User: The target is a ribbon-helix-helix CopG domain-containing protein from Aeropyrum: MAKRRFGVSIPEDLAQRLDEASRRLGVERSRLVEKAVEALLEDYRHLLTRHSCSGIIIVSCPPRGEAEIATAVEKFRDIVAARLHSHTTGRCIEAIIVEGDSMRIAMLHRQLESVGCGARYISMPLHP

The starting design is a 64-residue minibinder: SNIVRVEVRAARRDGRVHIVYDAYDERGRRARVPVVLFGRPSPELIRLTARIATAMRRRALAAQ

Predicted complex (target, then binder):
């Protein structure tokens, strides 16, 4: 597999945490960065190309975040197909099934992150 | 713990379908996963939400 070299500049404390992770996991820094870039691009794939898509946003918040999730869902109701909610041990966990314009899905994802929730997007075809 | 009973309730409100799945284990502990479906849900979407709700109920019962 062909590889391309490039340099980056990151804050010193982040670089130190990366070095520590590399030592503790026995994994080269370049491979950790590669995995991080892959994850980032997966999360923002819908921003890079405009298309109709479907998937699931998994959200994990403290209980006070429930109102923020509800507000976001109503604002983006045009792309929200379903919402499943569960509480466990003081956390609000939701699965939000989305279908529609990839840009609108990306905006919802960012809004959920901006209110302090952990949010992951999983692309998922909903047809057989 | 084993799920020994499941109750399903559904209602329509404000262009939404609200489904509540209540599962009970052999000790009577309840796990509830409310599901809201928007618009006119396809059969595929209904099946997907049922599968996700089942996984969430099992996780909730295991955490009790």
């Amino acid at each position: 597999m062909a590889k391309r070299r490039f340099g980056v500049s990151i804050p010193e404390d982040l670089a130190q945490r990366l070095d520590e992770a590399s030592r503790r996991l026995g994994v080269e820094r370049s491979r950790l960065v590669e995995k991080a870039v892959e994850a980032l691009l997966e999360d923002y794939r819908h921003l890079l190309t405009r298309h109709s898509c479907s998937g699931i946003i998994i959200v994990s918040c403290p209980p006070r975040g429930e109102a923020e999730i509800a507000t976001a869902v109503e604002k983006f109701r045009d792309i929200v197909a379903a919402r499943l909610h569960s509480h466990t041990t003081g956390r609000c966990i939701e699965a939000i099934i989305v279908e529609g314009d990839s840009m609108r899905i990306a905006m919802l994802h960012r809004q959920l992150e901006s209110v302090g929730c952990g949010a992951r997007y999983i692309s998922m075809p909903l047809h057989p | 713990s084993n799920i020994v009973r499941v109750e399903v309730r559904a209602a329509r409100r404000d262009g939404r379908v609200h489904i509540v799945y209540d599962a009970y284990d052999e000790r009577g502990r309840r796990a509830r996963v409310p599901v809201v479906l928007f618009g006119r849900p396809s059969p595929e979407l209904i099946r997907l939400t049922a599968r996700i709700a089942t996984a969430m109920r099992r996780r909730a019962l295991a955490a009790q």

Where do they meet?

Advisor: The binder's third strand pairs with a target strand, with backbone hydrogen bonds from binder Pro34, Val36 and Phe38 to target His85, Arg83 and Ala81. The binder's helix lies across target Leu84 and Ile97, and binder Arg16 forms a salt bridge with target Glu74. All structures and binding effects here are computed, not measured, and may be mistaken.

User: What happens with leucine in place of the binder's Arg32 and methionine in place of Thr49?

Advisor: Predicted binding is weaker. Originally, binder strand residue Arg32 grazes target His85, and helix residue Thr49 rests on target Leu84. Methionine may be too long there, but the variant cannot be placed reliably. The starting design remains the current lead.

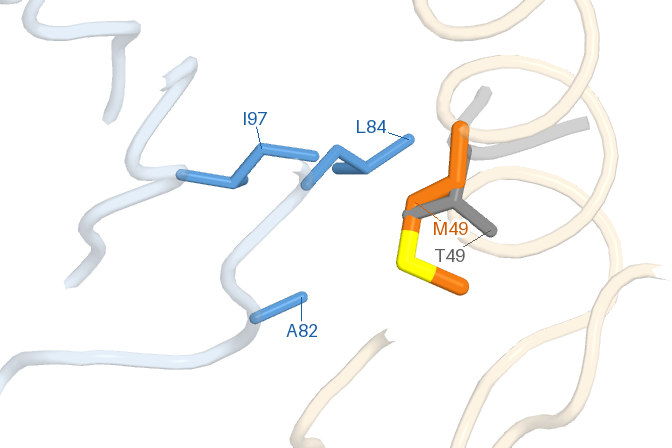
Methionine in place of Thr49 near target Ala82, Leu84 and Ile97, with the old side chain gray, the new one orange and target residues blue. These views use one predicted model apiece and draw its polar contacts as dashes; the text counts only contacts that most of the models share.

User: What about arginine in place of Leu45 and serine in place of Ile52?

Advisor: Predicted binding is reduced. On the binder's helix, Leu45 covers target Ala81 and Ile97, and Ile52 covers target Leu84. The new arrangement is uncertain, but polar side chains probably suit this hydrophobic patch poorly.

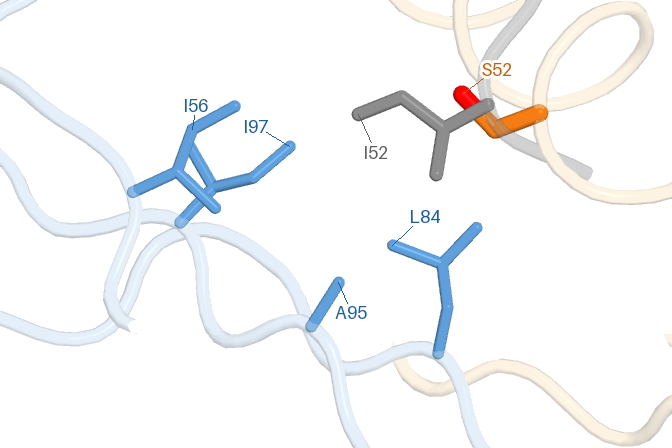
Serine in place of Ile52, overlaid on the earlier pose near target Leu84 and Ile97.

User: And aspartate in place of Val36, tryptophan in place of Phe38 and glutamine in place of Met56?

Advisor: These weaken predicted binding and leave no dependable pose. The edits affect the binder's paired strand, its loop contact with target Val80 to Ala82, and its helix contact with target Leu84 to Ser86. Any could be responsible.

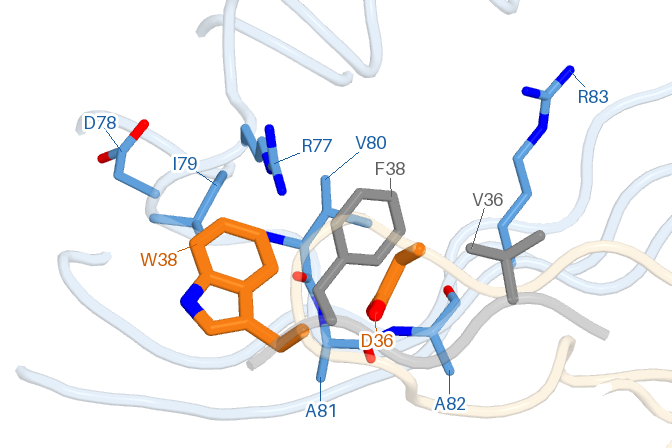
Tryptophan in place of Phe38 and aspartate in place of Val36, overlaid on the earlier pose beside target Arg77 to Arg83.

User: How about arginine in place of Phe38 and aspartate in place of Glu44?

Advisor: Predicted binding is weaker, with the new contacts unresolved. Binder Glu44, on the helix, only brushes target Leu126, so removing the ring from target Val80, Ala81 and Ala82 seems the likelier cause.

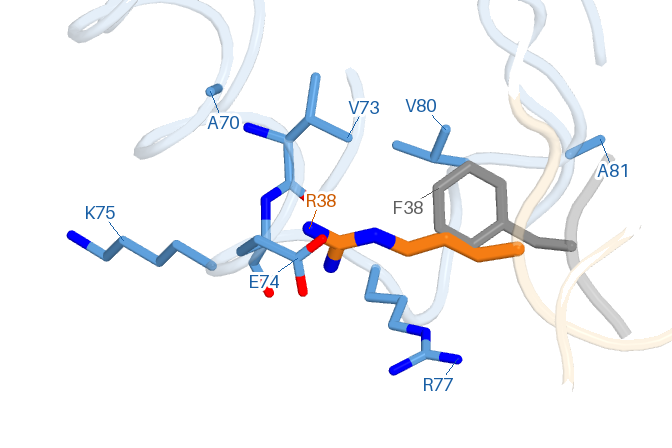
Arginine in place of Phe38, overlaid on the earlier pose near target Arg77, Val80 and Ala81.

User: What about threonine in place of Val36, valine in place of Thr49 and leucine in place of Ile52?

Advisor: Predicted binding is much stronger, and all three edits enter the current lead. Binder Thr36 keeps the backbone bond to target Arg83, while Val49 touches the target only lightly. Binder Leu52 reaches target Ile56 and Ile97 as well as Leu84, and binder Leu48 also gains target Ile56. Leucine's different branching may fit this hydrophobic surface better, though no edit is isolated.

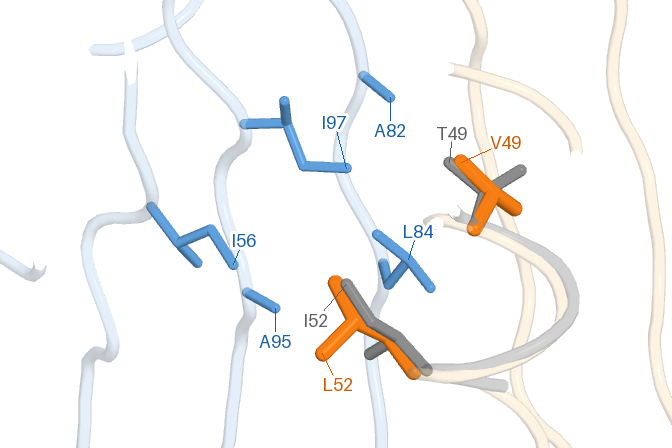
Leucine in place of Ile52 and valine in place of Thr49, near target Ile56, Leu84 and Ile97.

User: And arginine in place of Gly39 with isoleucine in place of Ala60?

Advisor: Predicted binding is improved, so both join the current lead. Where glycine hardly reaches the target, binder loop residue Arg39 lies against target Ala81, forms a salt bridge with Glu99, and hydrogen-bonds to the backbones of Asp78 and Glu99. On the binder's helix, Ile60 turns a glancing contact with target Ser86 into packing. These gains apparently outweigh binder Glu44's lost packing against target Pro128.

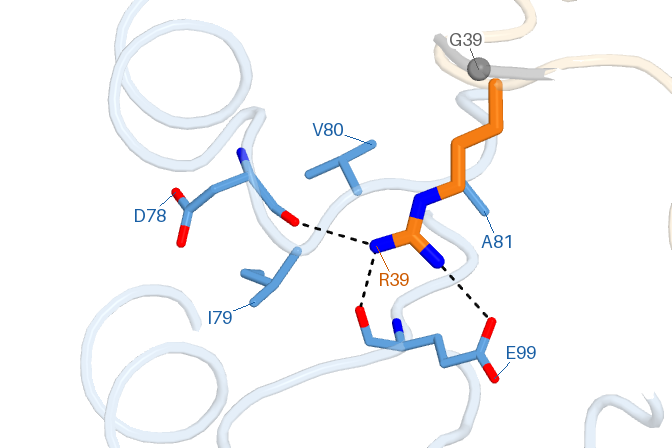
Arginine in place of Gly39, near target Asp78, Ala81 and Glu99.

User: What comes of tyrosine in place of Leu37 and isoleucine in place of Leu48?

Advisor: The pair reduces predicted binding. Binder strand residue Tyr37 gains packing on target Ala82, but helix position 48 loses target Ile56 and Ile97, keeping only Met124. That lost hydrophobic coverage may be the larger effect.

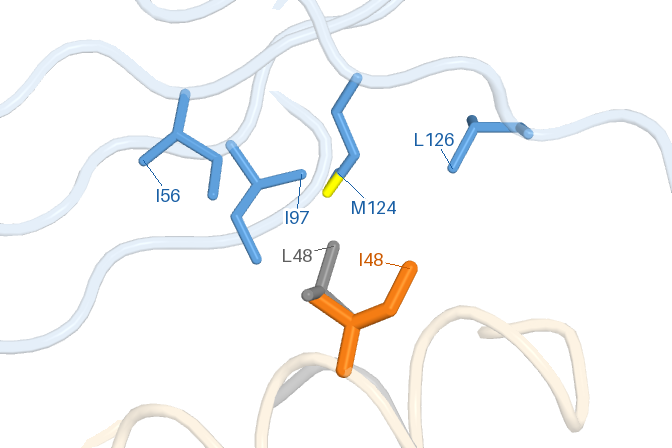
Isoleucine in place of Leu48, near target Ile56, Ile97 and Met124.

User: How about tyrosine in place of Phe38, asparagine in place of Glu44 and glutamate in place of Ala63?

Advisor: Predicted binding is essentially unchanged, and the current lead stays. Like phenylalanine, binder Tyr38 meets target Val73, Arg77, Val80 and Ala81, though it loses Ala82, suggesting that a similar ring is tolerated. Binder Asn44 gives up faint contacts, and Glu63 settles against target Thr88.

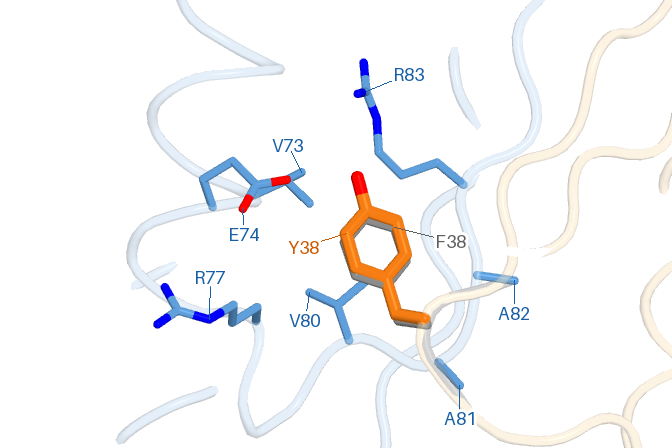
Tyrosine in place of Phe38, near target Val73, Arg77 and Val80.

User: What about glutamine in place of Arg16, arginine in place of Phe38 and isoleucine in place of Arg59?

Advisor: Predicted binding is weaker. Binder Gln16, on the second strand, loses the salt bridge to target Glu74, and Ile59 loses slight helix contacts. Binder Arg38 bridges to target Glu99 but abandons most of the ring's packing, while neighboring Arg39 loses its bonds to the target backbone. The two arginines may compete.

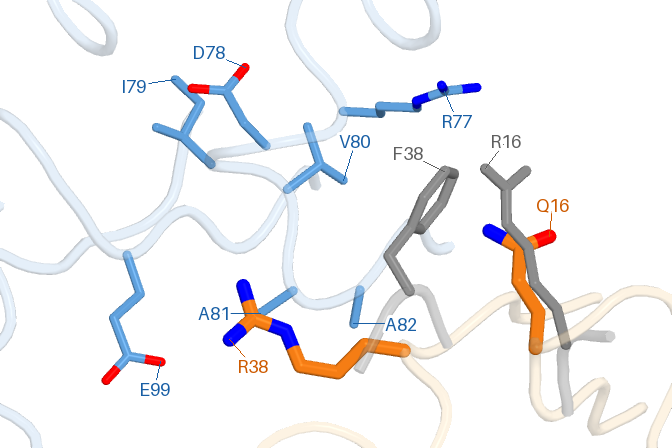
Arginine in place of Phe38 and glutamine in place of Arg16, with target Arg77, Ala81 and Glu99.

User: And tryptophan in place of Val33, histidine in place of Arg39 and tyrosine in place of Glu44?

Advisor: Predicted binding falls sharply, and no trustworthy pose emerges. Histidine, shorter and mostly neutral, probably cannot replace arginine's salt bridge to target Glu99. Tryptophan might also crowd target Leu84, where binder Val33 sits.

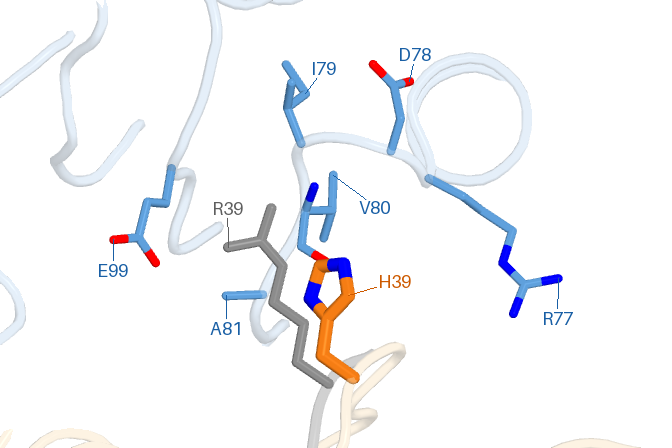
Histidine in place of Arg39, near target Asp78 and Glu99.

User: What happens with isoleucine in place of Leu37, asparagine in place of Phe38 and phenylalanine in place of Met56?

Advisor: Predicted binding is reduced. Binder Ile37 stays peripheral, and Phe56 extends beyond target Leu84 and His85 to Ser86 and Ile93 through Ala95. Binder Asn38 hydrogen-bonds to the target backbone at Val80 and Ala81 but loses the ring's packing, which the added contacts seemingly cannot offset.

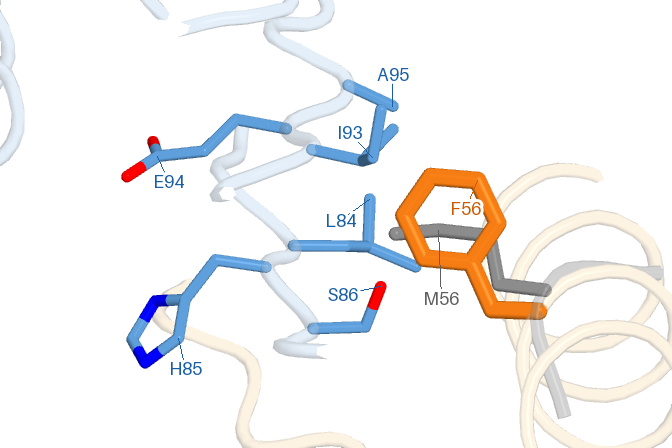
Phenylalanine in place of Met56, near target Leu84, Ile93 and Ala95.

User: How about lysine in place of Arg16 and phenylalanine in place of Leu48?

Advisor: This trial gives weaker predicted binding. Binder Lys16 preserves the salt bridge to target Glu74, and Phe48 adds target Leu126 to leucine's contacts. However, binder Leu52 loses target Ile56 and Ile97, so the larger ring may disturb its neighbor's fit.

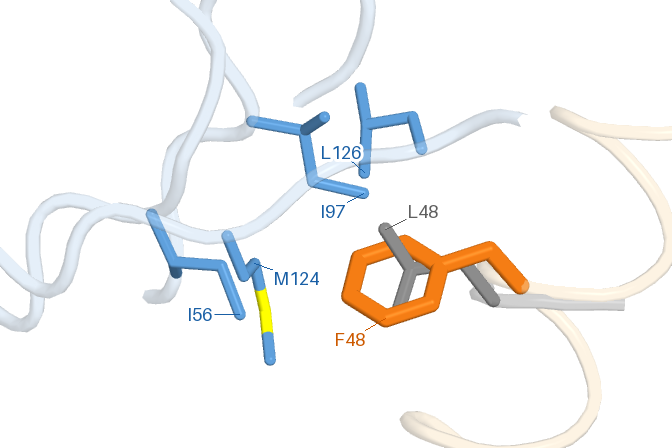
Phenylalanine in place of Leu48, near target Ile56, Ile97 and Leu126.

User: And methionine in place of Arg39, proline in place of Glu44 and leucine in place of Ile60?

Advisor: Predicted binding is much weaker. Binder Met39 still meets target Ala81 but loses the salt bridge and hydrogen bonds around target Asp78 and Glu99, a plausible cause. Proline may also perturb the binder's helix, while Leu60 retains contact with target Ser86.

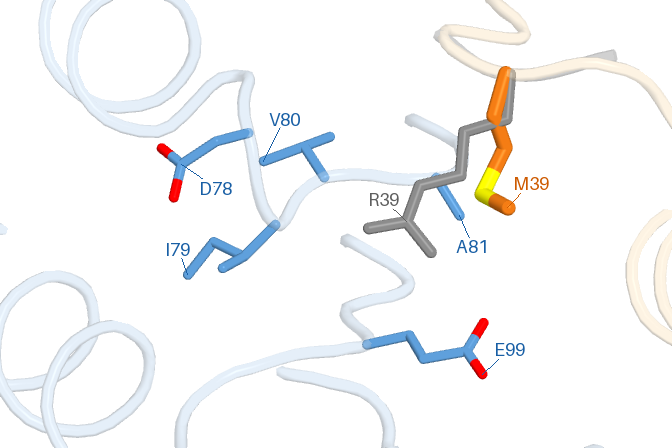
Methionine in place of Arg39, near target Asp78, Ala81 and Glu99.

User: What about alanine in place of Leu37, lysine in place of Arg39 and glycine in place of Leu45?

Advisor: Predicted binding is greatly reduced, and the binder's placement is unclear. Lysine keeps the charge but offers fewer hydrogen bonds than arginine. Glycine removes the side chain covering target Ala81 and Ile97 and may loosen the binder's helix.

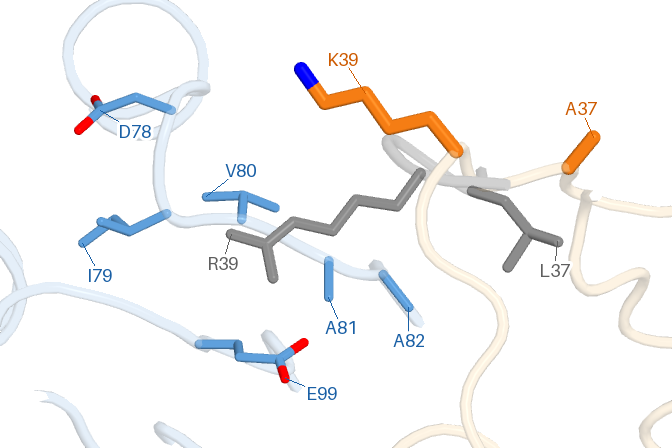
Lysine in place of Arg39 and alanine in place of Leu37, near target Ala81, Ala82 and Glu99.

User: What comes of isoleucine in place of Leu37 and glutamate in place of Met56?

Advisor: Predicted binding drops steeply, without a reliable pose to explain it. Binder Leu37 has little target contact, whereas Met56 lies on target Leu84 and His85. Burying a charge there could be costly.

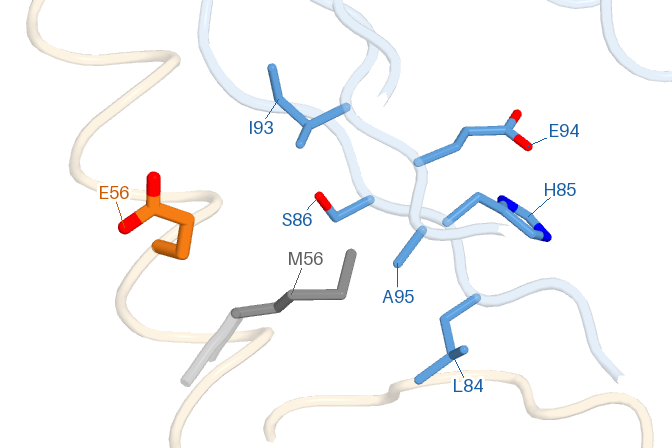
Glutamate in place of Met56, overlaid on the earlier pose near target Leu84 and His85.

User: How about alanine in place of Leu45 and isoleucine in place of Leu52?

Advisor: Together they make predicted binding far weaker. Binder Ala45 loses leucine's packing on target Ala81 and Ile97, and Ile52 trades target Ile97 for Ala95. Binder Phe38 and Arg39 also shed some packing. Uncovering target Ile97 from two sides may explain the loss.

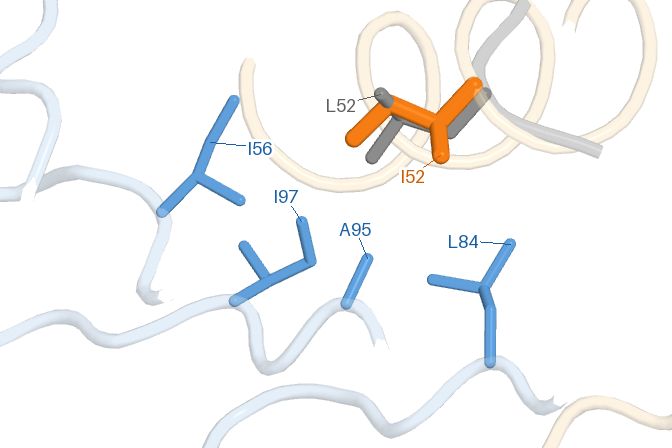
Isoleucine in place of Leu52, near target Leu84, Ala95 and Ile97.

User: And leucine in place of Phe38, valine in place of Arg39 and tyrosine in place of Leu52?

Advisor: Predicted binding is much reduced. The new contacts are uncertain, but the binder's loop loses both its ring and its charged partner for target Glu99. Tyrosine may also be too bulky against target Ile56, Leu84 and Ile97.

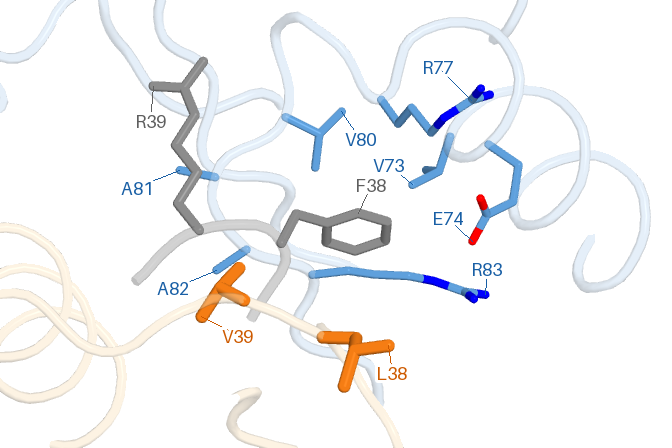
Leucine in place of Phe38 and valine in place of Arg39, overlaid on the earlier pose near target Val73, Arg77 and Ala81.

User: What happens with threonine in place of Phe38 and alanine in place of Leu45?

Advisor: There is a large loss in predicted binding. Both original binder residues press against target Ala81 and nearby hydrophobic side chains. Shrinking them probably leaves that surface underfilled, though the modelled complex is too uncertain to confirm this.

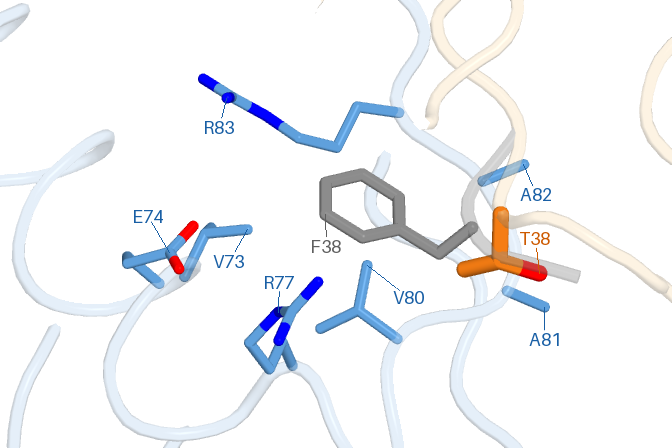
Threonine in place of Phe38, near target Val73, Val80 and Ala81.

User: What about leucine in place of Arg32 and phenylalanine in place of Leu37?

Advisor: Predicted binding is far weaker. Binder Leu32 loses only faint contacts with target His85 and Ser86, while binder Phe37 and Val49 gain packing on target Ala82 and Leu84, respectively. The contacts do not explain this result.

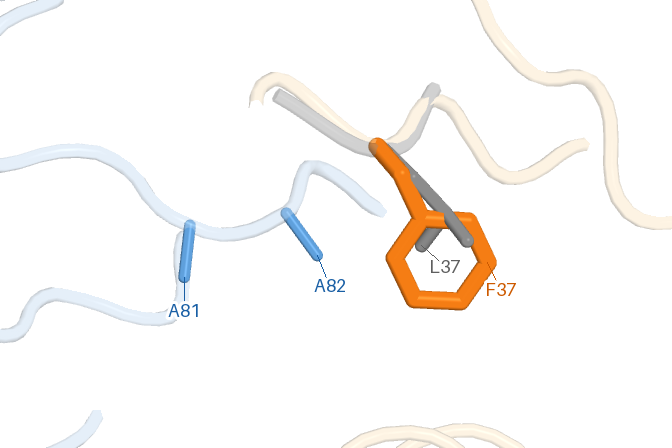
Phenylalanine in place of Leu37, near target Ala81 and Ala82.

User: Which design is best overall?

Advisor: The best in the predictions is the current lead: SNIVRVEVRAARRDGRVHIVYDAYDERGRRARVPVTLFRRPSPELIRLVARLATAMRRRILAAQ

It carries Thr36, Arg39, Val49, Leu52 and Ile60. Its predicted binding is much stronger than the starting design's, and its interface is modelled with confidence.

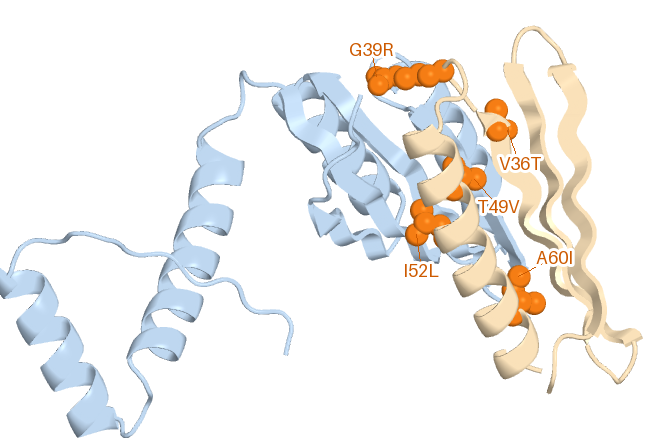
The final complex, with the target pale blue, the binder pale orange and side chains that differ from the start as orange spheres.

User: What does this target want from a binder?

Advisor: The predictions favor a strand paired with target Ala81 to His85, backed by hydrophobic side chains over target Ile56, Leu84 and Ile97. Binder Val33, Val35, Leu45, Leu48, Leu52 and Met56 supply that cover. In the binder's loop, they favor phenylalanine, or perhaps tyrosine, at 38 against target Val73, Arg77 and Val80, and arginine at 39 for target Glu99 and the nearby backbone. At the edges, a positive residue at binder position 16 pairs with target Glu74, and binder Ile60 meets target Ser86.

Because the edits come in groups, these individual preferences are inferences. The predictions argue against small or polar replacements on the helix's hydrophobic face, isoleucine or aromatic rings at 48 and 52, and giving up the ring at 38 or the arginine at 39. They also give no support to adding bulk merely for more contact, as with aromatic residues at 37.